# A nanobody against holo-[acyl-carrier-protein] synthase

A cysteine sat amid charged side chains on a largely helical patch of the target, holo-[acyl-carrier-protein] synthase from Clostridia. The binder facing it was a nanobody of 114 residues. All structures and binding effects described here came from computation, and none was measured in an experiment.

Target sequence: MIYGIGVDTTSVSRIEKSMKSDSFMRRVFGADELCMFEKKNYSAETVAANFAAKEALSKALGCGIMGFSLCEAQALRGENGVPYYKLSGKLEETIKEKKLRCLLSLTHEGGFATAFAVLEEEEN

Starting nanobody: QVQLQESGGGLVQAGGSLRLSCAASGSISNILLMGWYRQAPGKQREFVAISVFEVLSYAGSVKGRFTISRDNAKNTVYLQMNSLEPEDTAVYYCNVKDNGVRYWGQGTQVTVSA

In silico complex, binder last:
């Protein structure tokens, strides 16, 4: 059963400006994400998609249910480039307690990146 | 301003090992990442390995043969290169990102003979 859904669209150009701040990057992205960006030569589109993924997840949880830091919700790429969440800290604990599975889809077009998050109840 | 000093390059036969060092000095604020890139003659500079905090990542061509490590007290990054192949021949550059600024070393030559 679906627990929640969230969508977020992020301006690539706005993220491109923010990426110049190491403080922003440290606060928003986890170390696995930062390594991924370095290997991909810091594509602003990739960074924007990952930022949107965190916002989409927070909307799917309902803001205020979770006091998670954005870096706790890493958006990574698996085989064939399929995006997925890697969770840590308090966010991971909450997702496990609620027995939820987090699903992620990403796209970018026309200077915007969009993320769609689905929280699905795990079967007992 | 941050200065980078690489060392440890040289000539080695295929199958051999080298250890590169890069010490960061000067006005160091808050290092985001330290890493290694290389450039072979006639090719573009390419990613080799990176350290972001405790997370390490490698280019596919060096994974399993090269190991990156850091000594945060000395602001130094190392690259242990094992099972070297002639294709590893390149100038190796240390790279550091500190306080929004990316710094490059002057490079150290690594030459692997058949």
């Amino acid at each position: 059963m679906i627990y929640g859904i969230g969508v977020d669209t992020t301006s690539v150009s706005r993220i491109e400006k923010s990426m110049k701040s190491d403080s922003f990057m440290r606060r928003v992205f986890g170390a696995d994400e930062l390594c991924m960006f370095e290997k991909k030569n810091y594509s602003a589109e990739t960074v924007a998609a990952n930022f949107a993924a965190k916002e989409a997840l927070s909307k799917a949880l309902g803001c205020g249910i979770m006091g998670f830091s954005l870096c706790e919700a890493q958006a990574l790429r698996g085989e064939n480039g399929v995006p997925y969440y890697k969770l840590s800290g308090k966010l991971e604990e909450t997702i496990k307690e609620k027995k939820l599975r987090c699903l992620l889809s990403l796209t970018h077009e026309g200077g915007f990146a969009t993320a769609f998050a689905v929280l699905e109840e795990e079967e007992n | 301003q941050v200065q980078l000093q690489e060392s440890g390059g040289g000539l080695v036969q295929a199958g051999g090992s080298l250890r590169l060092s890069c010490a960061a000095s000067g006005s160091i604020s808050n290092i985001l990442l330290m890493g290694w890139y290389r450039q072979a003659p006639g090719k573009q500079r390419e990613f080799v390995a990176i350290s972001v905090f405790e997370v390490l990542s490698y280019a596919g061509s060096v994974k399993g043969r090269f190991t990156i490590s850091r000594d945060n007290a000395k602001n130094t990054v190392y690259l242990q290169m094992n099972s070297l192949e002639p294709e590893d021949t390149a100038v190796y550059y240390c790279n550091v990102k500190d306080n929004g600024v990316r710094y490059w070393g002057q490079g150290t030559q690594v030459t692997v003979s058949a």

Numbering runs sequentially along each chain, without an antibody scheme. Initially, CDR1 lay against the target's Arg26, CDR2 covered its Cys35, and CDR3 reached its Asp22 and Glu38. Each candidate carried one or more swaps in the nanobody and was compared with the baseline, the best design up to that point.

## I31V/L32M

In CDR1, Ile31 made a backbone hydrogen bond to target Arg26, and Leu32 rested against target Asp22 and Arg26. Swapping both gave a poorer predicted binder. The candidate could not be placed reliably, so its contacts offered no explanation.

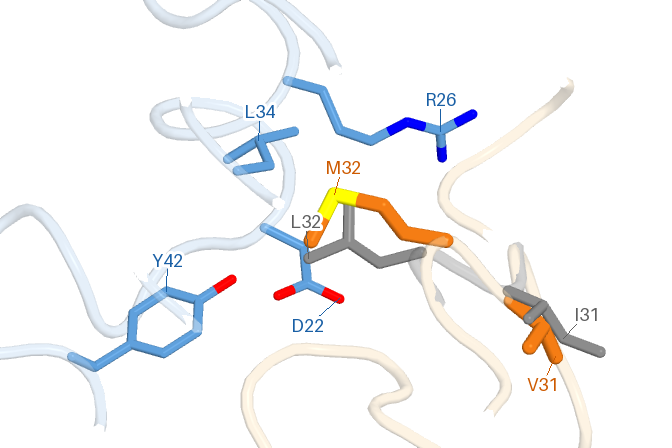
I31V/L32M near target Asp22, Arg26, Leu34 and Tyr42, with old side chains gray, new ones orange and target residues blue. Only one of the repeated predictions is pictured each time, with dashes for its possible hydrogen bonds; a bond that most other predictions lack is treated as absent in the text.

## S57Y

Ser57 in CDR2 lay against the target's Cys35. With tyrosine there, the modelled interaction got weaker. No dependable binding geometry emerged to show how the ring was accommodated.

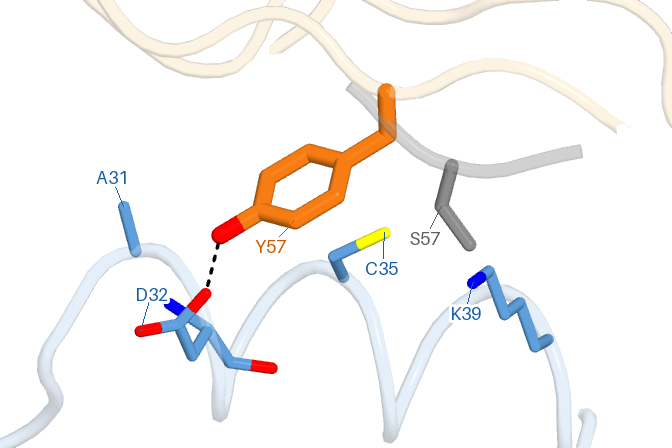
S57Y beside target Ala31, Asp32, Cys35 and Lys39.

## G100R

The backbone of Gly100, in CDR3, hydrogen-bonded to target Asp22. Arginine was expected to hurt. Its placement was uncertain, leaving the cause open, although an acidic neighbour evidently did not guarantee a benefit from positive charge.

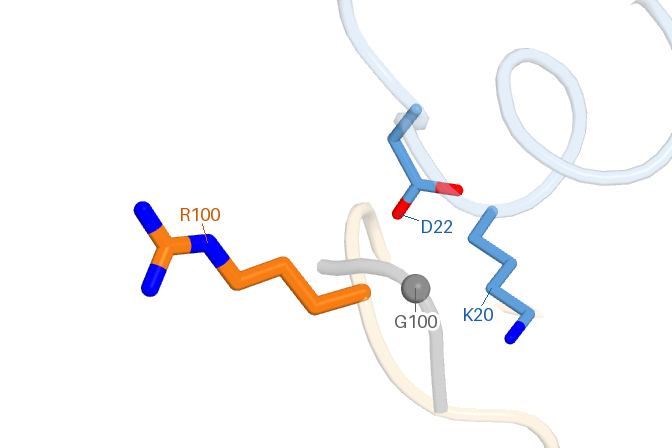
G100R near target Lys20 and Asp22.

## I50L/K97M

Ile50 in CDR2 contacted target Cys35 and Glu38, while Lys97 in CDR3 formed a salt bridge with target Asp22. Predicted binding was reduced. Methionine cannot form that bridge, but with paired swaps and an unreliable complex, neither could be blamed individually.

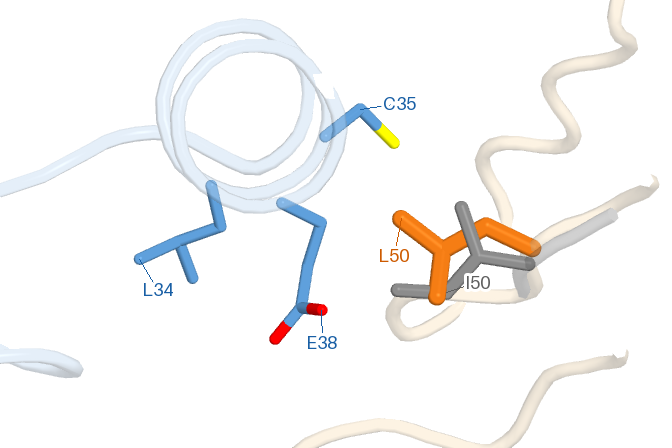
I50L beside target Leu34, Cys35 and Glu38.

## G100Q

This swap again replaced Gly100, whose backbone bonded to target Asp22. The predicted effect was positive, and the candidate became the baseline. Gln100 packed against target Lys20, Asp22 and Met25 and hydrogen-bonded to Asp22. These neutral contacts perhaps outweighed the links to Asp22 lost by the binder's Leu32, Lys97 and Asn99.

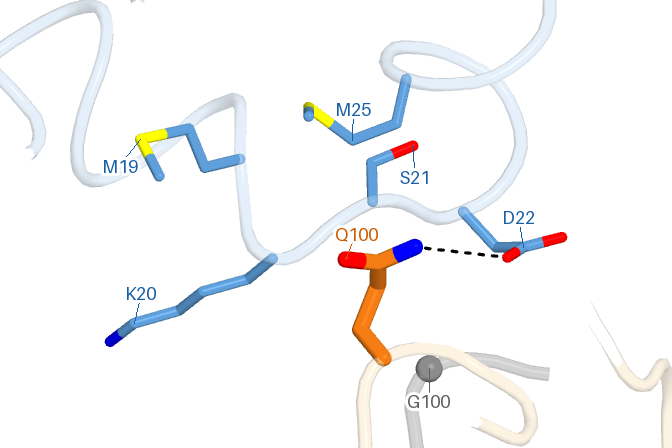
G100Q with target Met19, Lys20, Ser21, Asp22 and Met25.

## L33I

Leu33 in CDR1 leaned on the target's Glu38. Its isomer isoleucine made a much poorer predicted binder. The complex was too uncertain to reveal why.

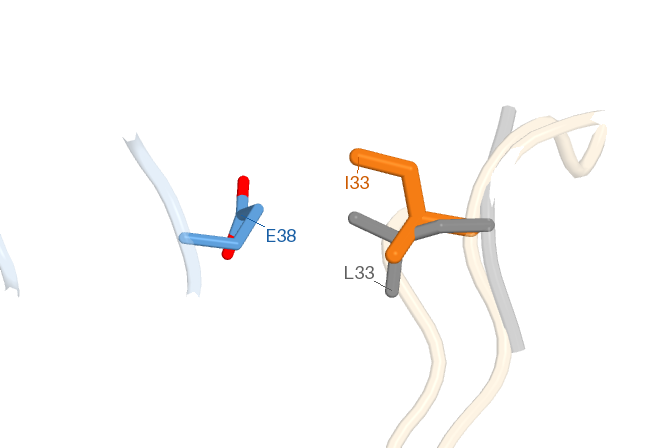
L33I next to target Glu38.

## K97R

Lys97 now only grazed target Glu38. Predicted binding was improved by arginine, which was carried forward. Arg97 formed a salt bridge with Glu38 and packed against target Tyr42, while the binder's Asn95 gained a hydrogen bond to Glu38. The longer side chain and flat guanidinium group probably suited this pairing of an acid and a ring.

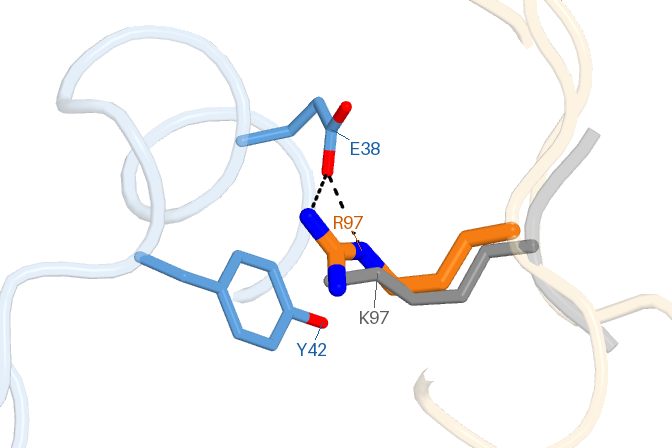
K97R with target Glu38 and Tyr42.

## N30S

Asn30 in CDR1 hydrogen-bonded to target Asp22 and Arg26, also reaching Arg26 through a backbone bond. Serine left predicted binding essentially unchanged, and the baseline stood. Ser30 retained the bond to Asp22 and the backbone bond, suggesting that the other link to Arg26 mattered little.

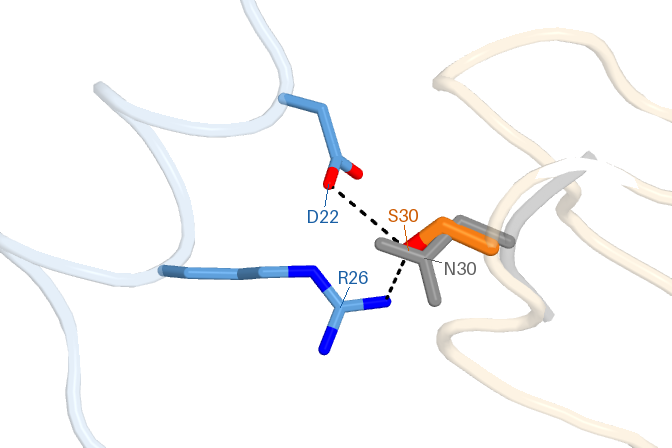
N30S near target Asp22 and Arg26.

## N30G

Glycine removed the Asn30 side chain that bonded to target Asp22 and Arg26. The predicted effect was again about neutral, so Asn30 stayed. Only the backbone bond to Arg26 remained. The side-chain bonds may have been worth little because water offers similar partners.

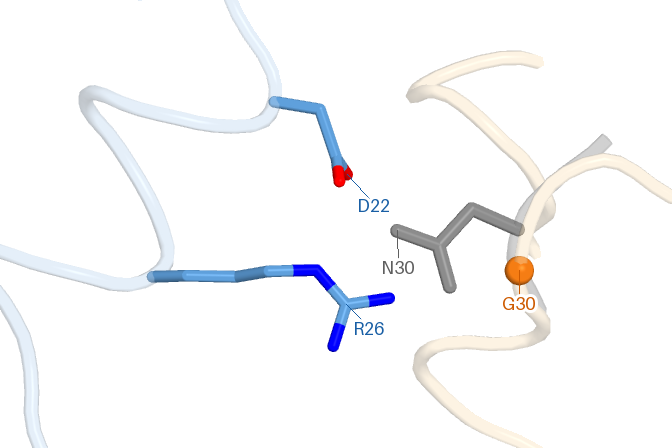
N30G near target Asp22 and Arg26.

## F53D/Q100G

Phe53 in CDR2 only brushed target Arg26 and Ala31, while Gln100 contacted target Lys20, Asp22 and Met25. The modelled interaction got stronger, and both swaps entered the baseline.

Asp53 formed a salt bridge with Arg26, and Gly100 recovered its backbone bond to Asp22. The binder's Arg97 traded its bridge with target Glu38 for a bond to the backbone of target Met19. Replacing an underused ring with a complementary charge was a plausible benefit, though never tested alone.

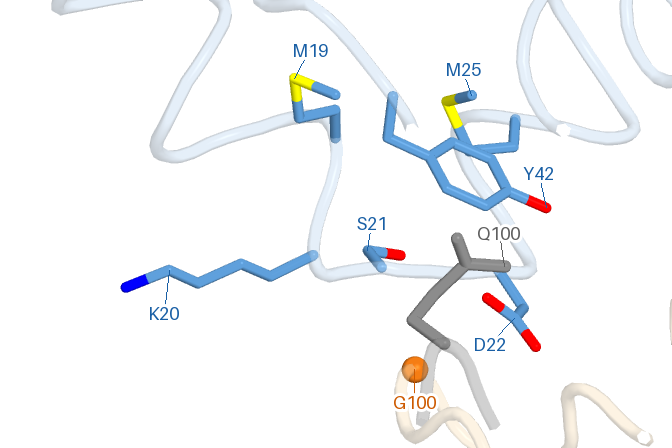
Q100G with target Met19, Lys20, Ser21, Asp22, Met25 and Tyr42.

## S57Y

In this baseline, Ser57 touched target Cys35 and hydrogen-bonded to target Lys39. The predicted effect of tyrosine was negative. Tyr57 bonded to target Asp32 and packed against Asp32, Cys35 and Lys39. The hydrogen bond to Lys39 disappeared, as did one from the binder's Tyr37 to the target's Glu38 backbone, and here the gains apparently did not compensate.

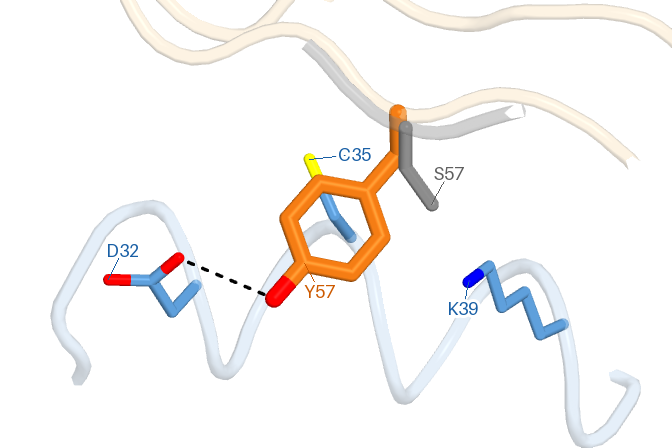
S57Y with target Asp32, Cys35 and Lys39.

## L33I/S57Y/D98Q

Leu33 rested on target Glu38, Ser57 met target Cys35 and Lys39, and Asp98 in CDR3 lay at the fringe of target Asp22. The candidate was a far better predicted binder and became the baseline.

Tyr57 now packed against target Ala31, Asp32 and Cys35, hydrogen-bonding to the Ala31 and Asp32 backbone and the Asp32 side chain. Ile33 stayed on Glu38, and the binder's Arg97 regained its salt bridge there. Gln98 made little contact, but removing a negative charge near Asp22 may have eased repulsion. L33I and S57Y had each been predicted to hurt alone, so their effects seemed to depend on context; D98Q was never isolated.

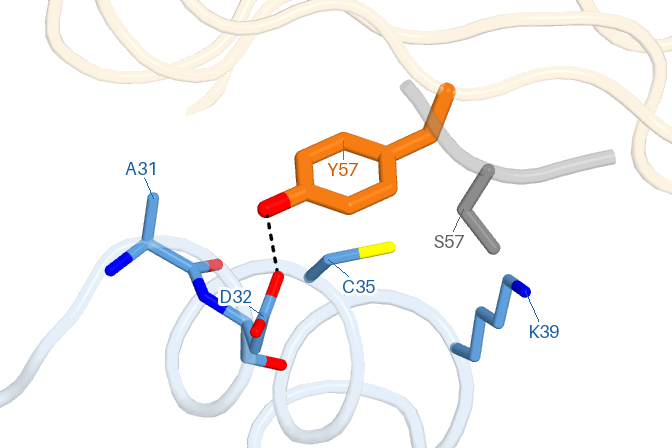
S57Y with target Ala31, Asp32, Cys35 and Lys39.

## L32Y/Y57W/R97K

Leu32 contacted target Asp22, Arg26 and Leu34, Tyr57 bonded to the target's Ala31 and Asp32, and Arg97 engaged target Glu38, Asn41 and Tyr42. Predicted binding was sharply reduced.

Tyr32 gained a hydrogen bond to Asp22 but left Leu34. Trp57 still bonded to Asp32 but lost the backbone bonds, and Lys97 hardly reached the target. Losing the tyrosine hydroxyl and the salt bridge could both have contributed.

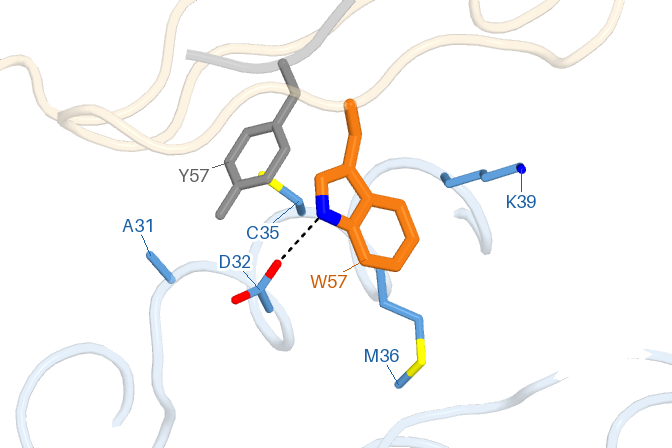
Y57W with target Ala31, Asp32, Cys35, Met36 and Lys39.

## N30W/N99D/G100W

Asn30 bonded to target Arg26, Asn99 in CDR3 bonded to target Asp22, and Gly100 had only marginal contacts. The modelled interaction became much weaker.

Trp30 lay against Arg26 without hydrogen bonds, and Trp100 reached target Met19, Met25, Leu34 and Phe37. Asp99 brought a like charge close to Asp22, and the binder's Asp53 lost its salt bridge. These polar costs probably exceeded any reward from hydrophobic packing.

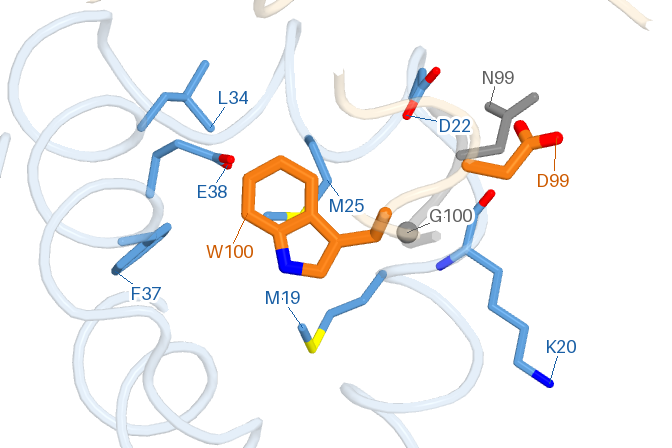
N99D/G100W with target Met19, Lys20, Asp22, Met25, Leu34, Phe37 and Glu38.

## Y57W/N95W

Tyr57 bonded to the backbone of target Ala31 and Asp32, while Asn95 in CDR3 scarcely met target Glu38. The pair was expected to hurt considerably. Trp95 packed against Glu38, and Trp57 spread onto target Met36 and Lys39 but again lacked the backbone bonds. The binder's Asn30, Asn99 and Arg102 also lost hydrogen bonds, suggesting that the added bulk disturbed the wider fit.

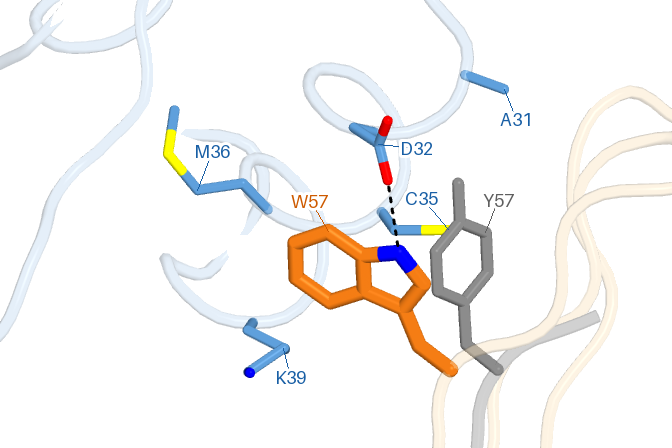
Y57W with target Ala31, Asp32, Cys35, Met36 and Lys39.

## I33L/E54D/Y57T

Ile33 touched target Glu38, Glu54 in CDR2 had no persistent partner, and Tyr57 covered target Ala31, Asp32 and Cys35. The predicted effect was strongly negative. Leu33 still met Glu38, and Asp54 remained unengaged. Thr57 touched only target Cys35 and Lys39, presumably too short to replace the tyrosine's bonds, though the swaps could not be separated.

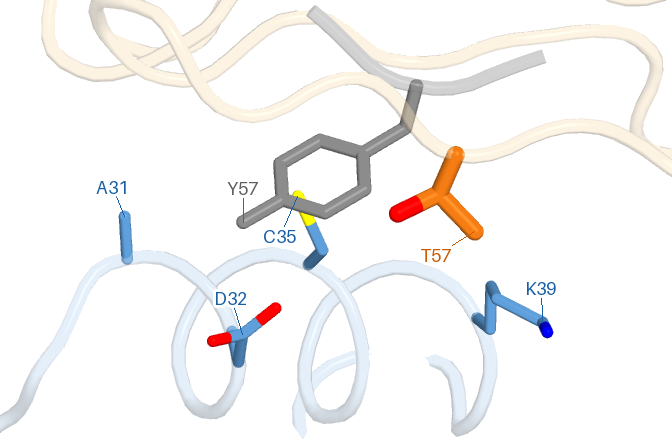
Y57T with target Ala31, Asp32, Cys35 and Lys39.

## The resulting design

The best design carried L33I/F53D/S57Y/K97R/D98Q. It was a far better predicted binder than the starting nanobody, and its interface was modelled with confidence.

Final nanobody: QVQLQESGGGLVQAGGSLRLSCAASGSISNILIMGWYRQAPGKQREFVAISVDEVLYYAGSVKGRFTISRDNAKNTVYLQMNSLEPEDTAVYYCNVRQNGVRYWGQGTQVTVSA

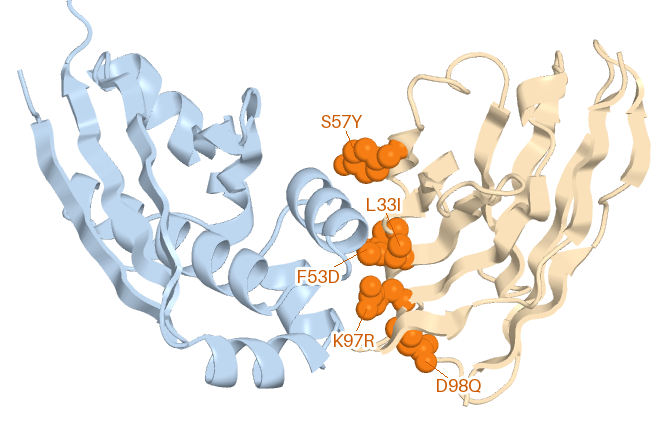
The whole final complex, with the target pale blue, the binder pale orange and side chains that differ from the start as orange spheres.

## What the target wanted

The predictions favored complementary charges around a hydrophobic contact. The binder's Arg97 and Arg102 paired with target Glu38 and bonded to target Asn41, while its Asp53 paired with target Arg26. Aliphatic binder residues at 32, 33, 50, 52 and 55 covered the helical surface, including target Leu34 and Cys35, and framework Phe47 rested on target Lys39.

At binder position 57, the predictions favored tyrosine, whose ring could pack while its hydroxyl bonded to the target backbone, but only alongside Ile33 and Gln98. Near target Asp22, they favored neutral binder residues: Gln98, Asn99 and Gly100, with glutamine also useful at 100 in an earlier baseline. Binder position 30 tolerated small residues that preserved the backbone bond to target Arg26.

The changes to avoid were arginine at 100, a return to lysine at 97 and, on evidence from combined swaps only, an acid at 99, threonine at 57 or tryptophan at 30, 57, 95 or 100. Extra bulk was not predicted to pay when it came with the loss of well-placed polar bonds.